# Fitting a minibinder to a two-component transcriptional regulator

A surface that mixes nonpolar rings with charged side chains sets a binder two tasks at once. It must cover the rings closely enough to exclude water, and it must give nearby charges and backbone groups either a partner or access to solvent. The site considered here, on a two-component transcriptional regulator, is such a surface, and the binder is a helical miniprotein of 64 residues.

Target sequence, which may be a single domain of the regulator: MRILLIEDDSKVSYWLVSKFQSSGHHCVPVESGEQALQALDGEAFDIIVLDRMLPGMDGMEVLRRLAGKPHPPVIILSAVDQASQRVEGLRAGAQDYLGKPFDFPELMVRMELLVRRSEEAPGNGPHLCVHDLQIDLMRRKVMRSGRPITLTDKEFLLLSTLAEHAGQTVPRGMLLEKVWGLQFDPRTNLIDVHVSKLRSKIDKDFTRPLLRTVRAMGYVLG

Starting binder sequence: MTHAEMLAMHRRNARARIDRAKRTGTTDDAFGYFLQYLDITKDPGVKRIQQRAMRELEEWKRSQ

All structures are computed, and each change in binding reflects how a structure prediction model rates the interface, with nothing measured.

The target's helices present Lys11, Val12, Trp15 and Lys19, while its loops supply Asp9, Ala79 and the stretch Lys100, Pro101, Phe102 and Asp103. The binder meets them mainly with helix 2, which includes positions 28 to 40, and adds Arg17 from helix 1. Each mutant is made from the best design so far, called the parent, and is compared with it.

## The middle of helix 2 and the target's Pro101 loop

The first mutant combines p.Asp29Glu and p.Gln36Trp, and it ranks far lower than the parent. In the parent, binder Asp29 forms a salt bridge with target Lys19, while binder Gln36 lies against target Pro101 and Phe102 and hydrogen bonds to the backbone of Phe102. The mutant has no reliably predicted binding position. One mutation lengthens an acid and the other replaces an amide with a bulky ring, but this pair alone cannot separate their effects.

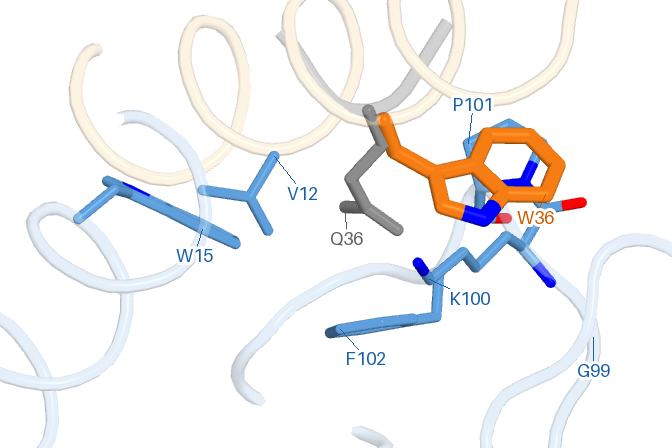
The p.Gln36Trp mutation, overlaid on the parent's pose near target Trp15, Pro101 and Phe102, with the old side chain gray, the new one orange and target residues blue. Each close-up shows one of several predicted models, with close polar atoms joined by dashes; the text counts only contacts that most of the models share.

With p.Gln36Pro, predicted binding is greatly reduced, and the binder again cannot be placed with confidence. Proline has no side-chain amide to offer the backbone of target Phe102. It also lacks the backbone NH that a helix uses for its own hydrogen bonds, so it may distort helix 2 as well.

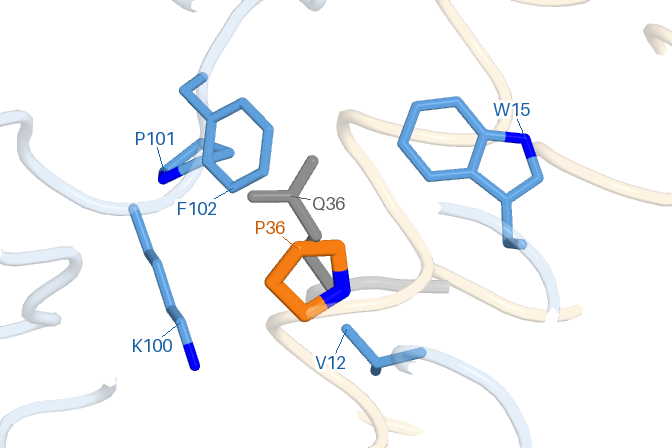
Binder p.Gln36Pro beside target Val12, Trp15, Pro101 and Phe102.

On its own, p.Gln36Trp scores far below the parent. No dependable pose emerges, so tryptophan is enough to cause a large loss, and the effect of glutamate at binder position 29 remains unknown. A likely explanation is that glutamine is slim enough to reach the target backbone, whereas an indole cannot reproduce that geometry. The starting design remains the parent.

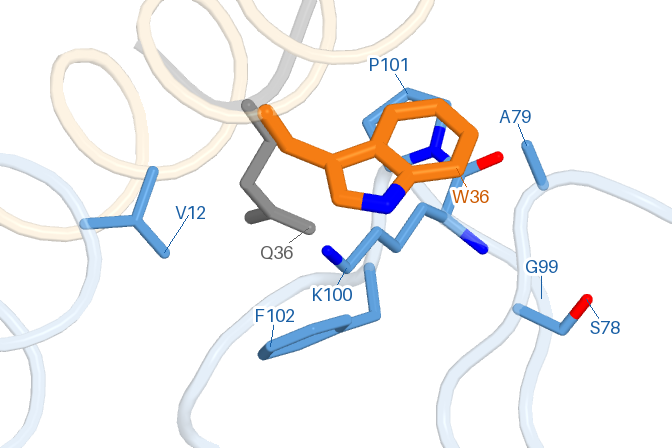
Binder p.Gln36Trp, overlaid on the parent's pose, among target Val12, Ala79, Lys100, Pro101 and Phe102.

One position along, p.Tyr37Ile ranks higher and is carried forward. Both side chains rest on target Pro101, so the contact differences lie elsewhere. Binder Gln36 now also touches target Trp15, and binder Asp39 loses both an unfavorable approach to target Asp51 and a salt bridge with target Lys100. The smaller, nonpolar isoleucine may let the helix settle more comfortably while still covering the proline ring.

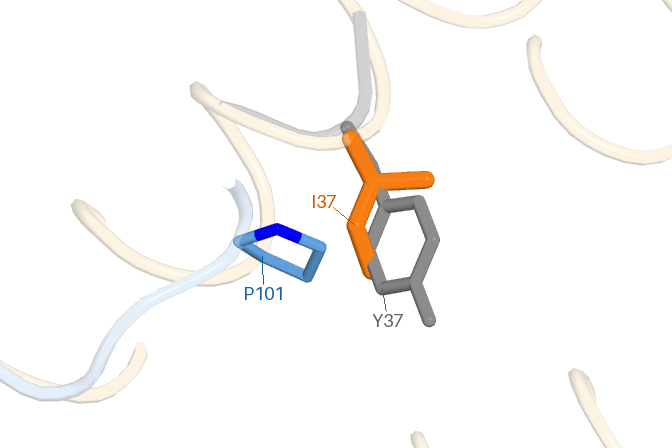
Binder p.Tyr37Ile next to target Pro101, with the two binders superimposed.

The mutation p.Tyr33Gln reduces predicted binding and is set aside. Tyrosine covers target Pro101 and Phe102, and glutamine exchanges that packing for a hydrogen bond to target Asp103. Binder Arg20 takes over from Arg17 as the salt bridge partner of Asp103, and binder Asp39 returns to target Asp51 and Lys100. Binder Leu35 and Gln36 also lose touch with target Val12 and Trp15, respectively. An exposed hydrogen bond competes with water, and here it probably cannot repay the lost nonpolar contact.

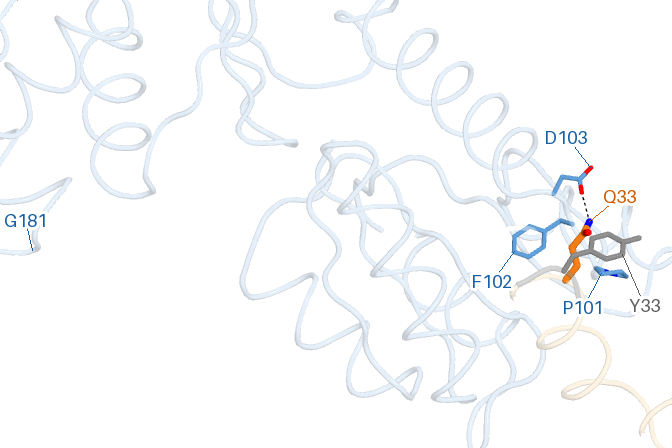
Binder p.Tyr33Gln with target Pro101, Phe102 and Asp103.

## Helix 2 along target Trp15, Val12 and the adjoining loops

Predicted binding is improved by p.Phe31Trp, which joins Ile37 in the parent. Phenylalanine at this position makes no consistent contact with the target, whereas tryptophan lies against target Trp15. The larger ring system plausibly spans a gap that the phenyl ring leaves open, burying more aromatic surface.

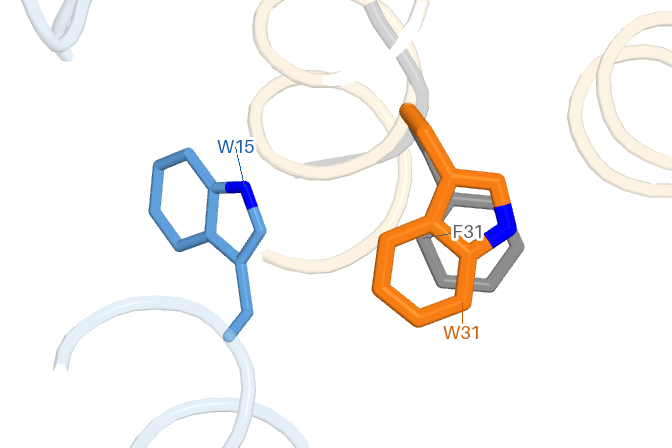
Binder p.Phe31Trp alongside target Trp15.

The mutant carrying p.Tyr33Ile and p.Asp39Ile scores below this parent, and neither mutation is kept. Binder Tyr33 by now touches target Pro101, Phe102 and Asp103, and isoleucine retains all but Phe102. At binder position 39, isoleucine removes an acid from beside target Glu7 and Asp9, and it leans on Asp9 where aspartate leans on target Val12. Losing Phe102 may outweigh the relief of repulsion, or a nonpolar group may sit poorly against an acid. The pair does not tell us which.

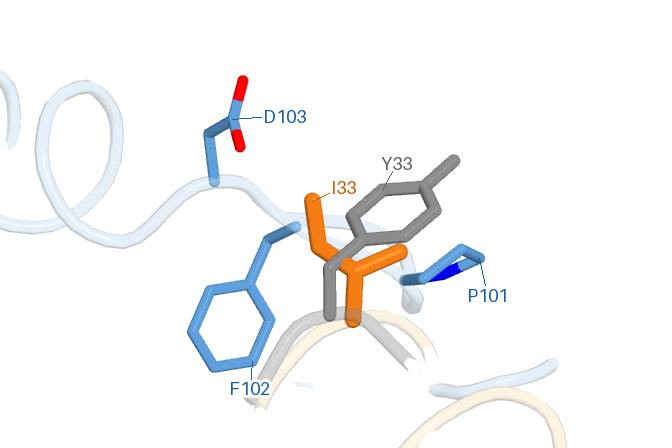
Binder p.Tyr33Ile facing target Pro101, Phe102 and Asp103.

Next comes p.Leu35Lys, which ranks far lower. The parent's leucine nestles against target Lys11 and Val12, while the mutant yields no trustworthy pose. A lysine on the target can be a packing partner through its hydrocarbon stem. Answering it with another lysine presumably brings like charges together and puts a charged group beside a nonpolar valine.

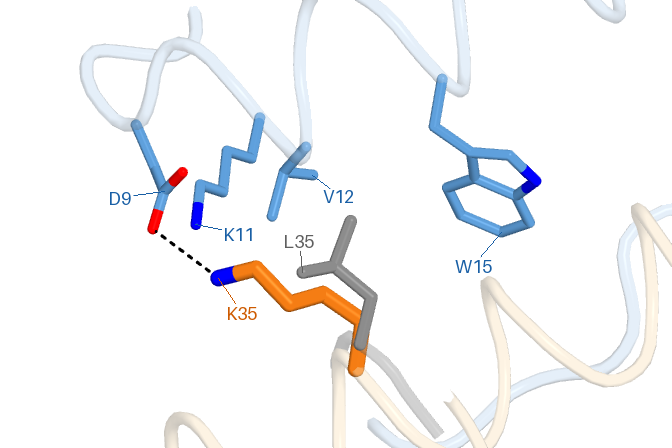
Binder p.Leu35Lys near target Asp9, Lys11, Val12 and Trp15.

Near the start of helix 2, p.Asp28Ile scores below the parent. The backbone hydrogen bond to target Trp15 survives, and isoleucine adds packing against target Trp15 and Lys19. However, the binder shifts, separating its Trp31 from target Trp15, its Tyr33 from target Phe102 and its Leu35 from target Val12. Binder Asp39 again lies near target Asp51 and pairs with Lys100. A local gain in contact can thus accompany losses along the whole helix.

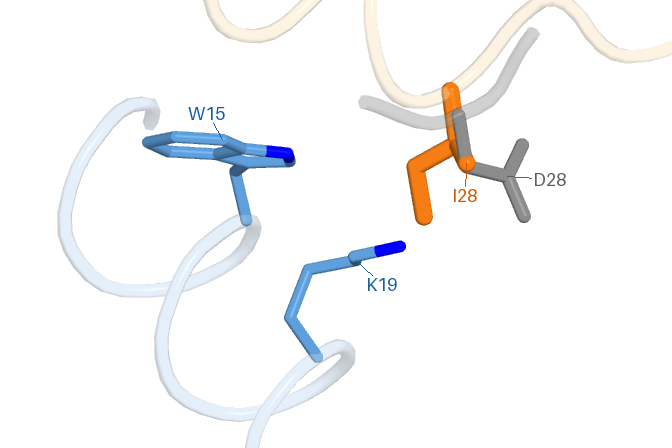
Binder p.Asp28Ile with target Trp15 and Lys19.

At the same position, p.Asp28His also ranks lower, so Asp28 stays. Histidine keeps the backbone hydrogen bond and adds the same contacts with target Trp15 and Lys19, this time without losses elsewhere. The contacts therefore do not explain the result. Both replacements remove a small acid, which may be useful near target Lys19 or may stabilize the amino end of the binder's helix.

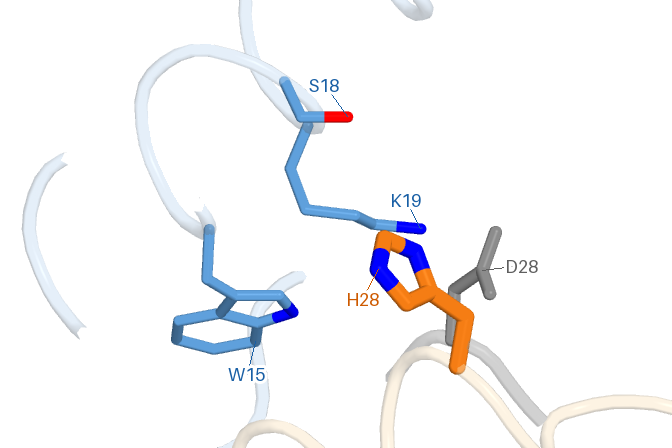
Binder p.Asp28His beside target Trp15, Ser18 and Lys19.

For p.Gly32Tyr, predicted binding is sharply reduced. The parent's glycine only grazes target Trp15, yet the tyrosine mutant cannot be positioned reliably. A residue with little contact does not necessarily mark an empty pocket. Glycine may be what allows the helix to approach so closely, leaving no room for a ring.

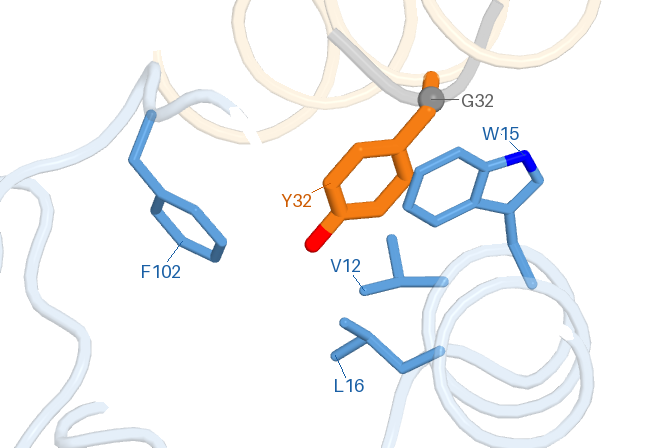
Binder p.Gly32Tyr among target Val12, Trp15, Leu16 and Phe102.

## Polar contacts at the rim and center

Together, p.Leu38Phe and p.Asp39Lys score above the parent, and both are carried forward. Neither leucine nor phenylalanine at binder position 38 makes a lasting contact with the target. At position 39, aspartate touches target Val12 but sits near the like charges of target Glu7 and Asp9, whereas lysine lies against Asp9 and forms a salt bridge with it. Turning repulsion into attraction is a plausible explanation, although neither mutation is tested alone and the credit belongs to the pair.

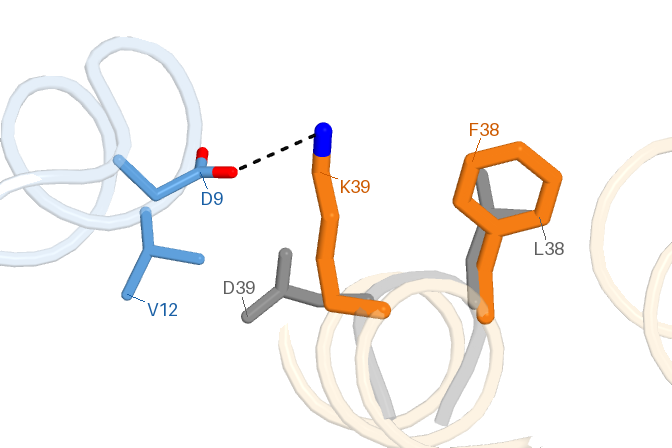
Binder p.Leu38Phe and p.Asp39Lys with target Asp9 and Val12.

On helix 1, p.Arg17Asn ranks far lower than the new parent. Arginine forms a salt bridge with target Asp103, while the shorter, neutral asparagine finds no regular partner on the target. Binder Tyr33 loses its contact with Asp103 too. The position appears to need reach, positive charge or both.

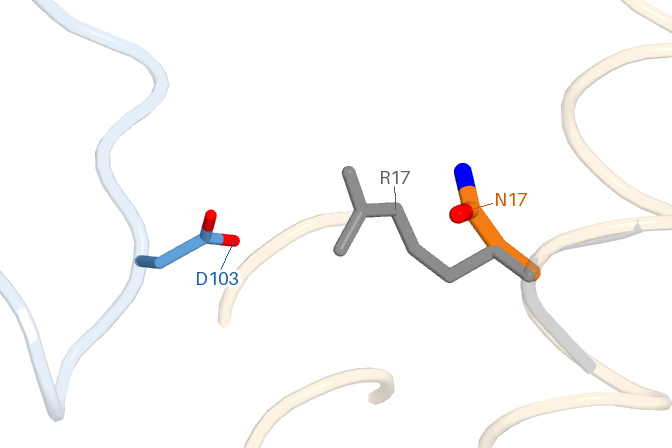
Binder p.Arg17Asn opposite target Asp103.

Back at the center, p.Gln36Asp greatly reduces predicted binding and leaves the pose uncertain. Aspartate is shorter than glutamine, cannot donate a side-chain hydrogen bond when ionized, and would bring a charge against target Pro101 and Phe102. Tryptophan, proline and aspartate differ widely, so their shared outcome suggests that the site depends on glutamine's combination of length and a neutral amide.

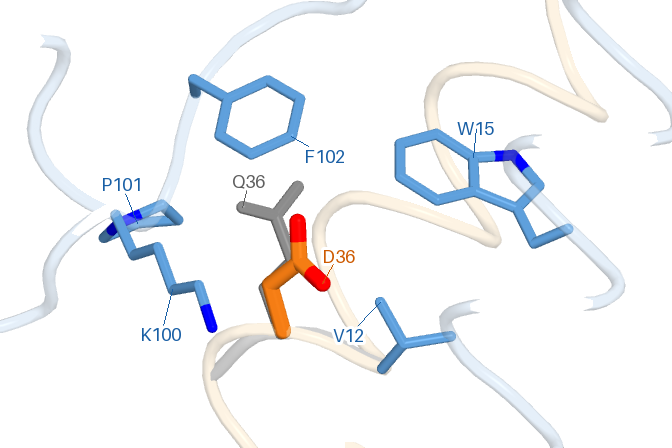
Binder p.Gln36Asp, overlaid on the parent's pose, near target Trp15, Pro101 and Phe102.

The combination of p.Arg17Gly and p.Asp29Lys scores far below the parent. The original residues form salt bridges with target Asp103 and Lys19, respectively, and no convincing placement is found for the mutant. Glycine removes the side chain needed for the first bridge, while lysine would turn the second into a meeting of like charges. Since losing Arg17 is already costly in the asparagine mutant, the share due to position 29 cannot be judged.

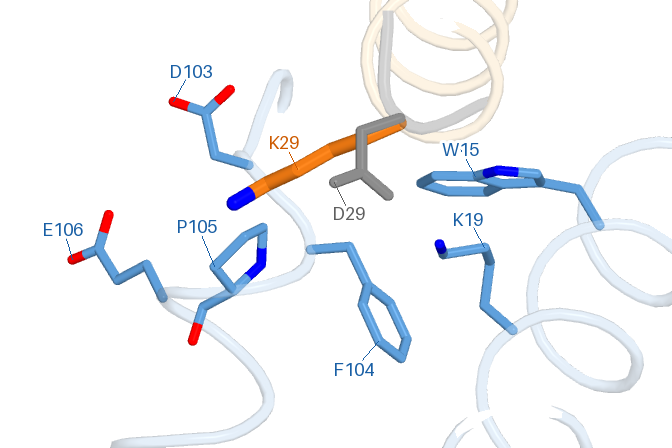
Binder p.Asp29Lys, overlaid on the parent's pose, near target Trp15, Lys19, Asp103 and Phe104.

## The interface as a whole

The best design carries p.Phe31Trp, p.Tyr37Ile, p.Leu38Phe and p.Asp39Lys. It ranks far higher than the starting binder, and its interface is predicted with confidence.

Final binder sequence: MTHAEMLAMHRRNARARIDRAKRTGTTDDAWGYFLQIFKITKDPGVKRIQQRAMRELEEWKRSQ

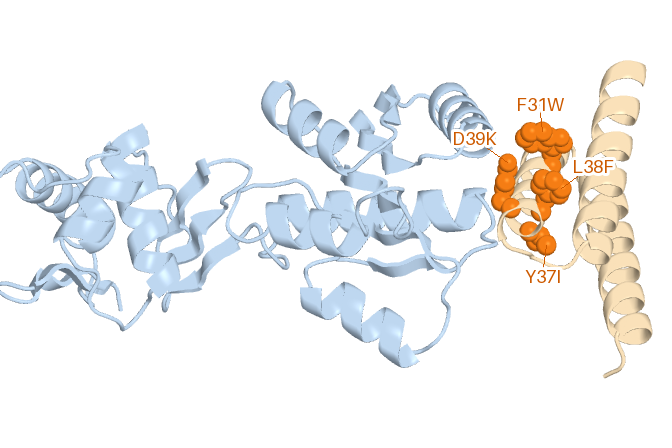
The final complex, with the target pale blue, the binder pale orange and the side chains that differ from the start as orange spheres.

The predictions favor a binder helix centered on Gln36, whose amide reaches the backbone of target Phe102. Around it they favor aromatic and nonpolar cover: Trp31 on target Trp15, Tyr33 across target Pro101 to Asp103, Leu35 against target Lys11 and Val12, and a compact Ile37 on target Pro101. Binder Ile40 covers target Ala79 and Lys100, though no alternative is tested there.

At the rim, the predictions favor complementary charges, with binder Arg17 opposite target Asp103 and binder Lys39, tested only alongside Phe38, opposite target Asp9. Aspartate is preferred to isoleucine or histidine at binder position 28, and binder Asp29 pairs with target Lys19, although its own contribution is never isolated. The changes predicted to cost most are replacing the binder's Gln36 or Arg17, putting a positive charge at position 35, and filling the place of Gly32 with a large ring.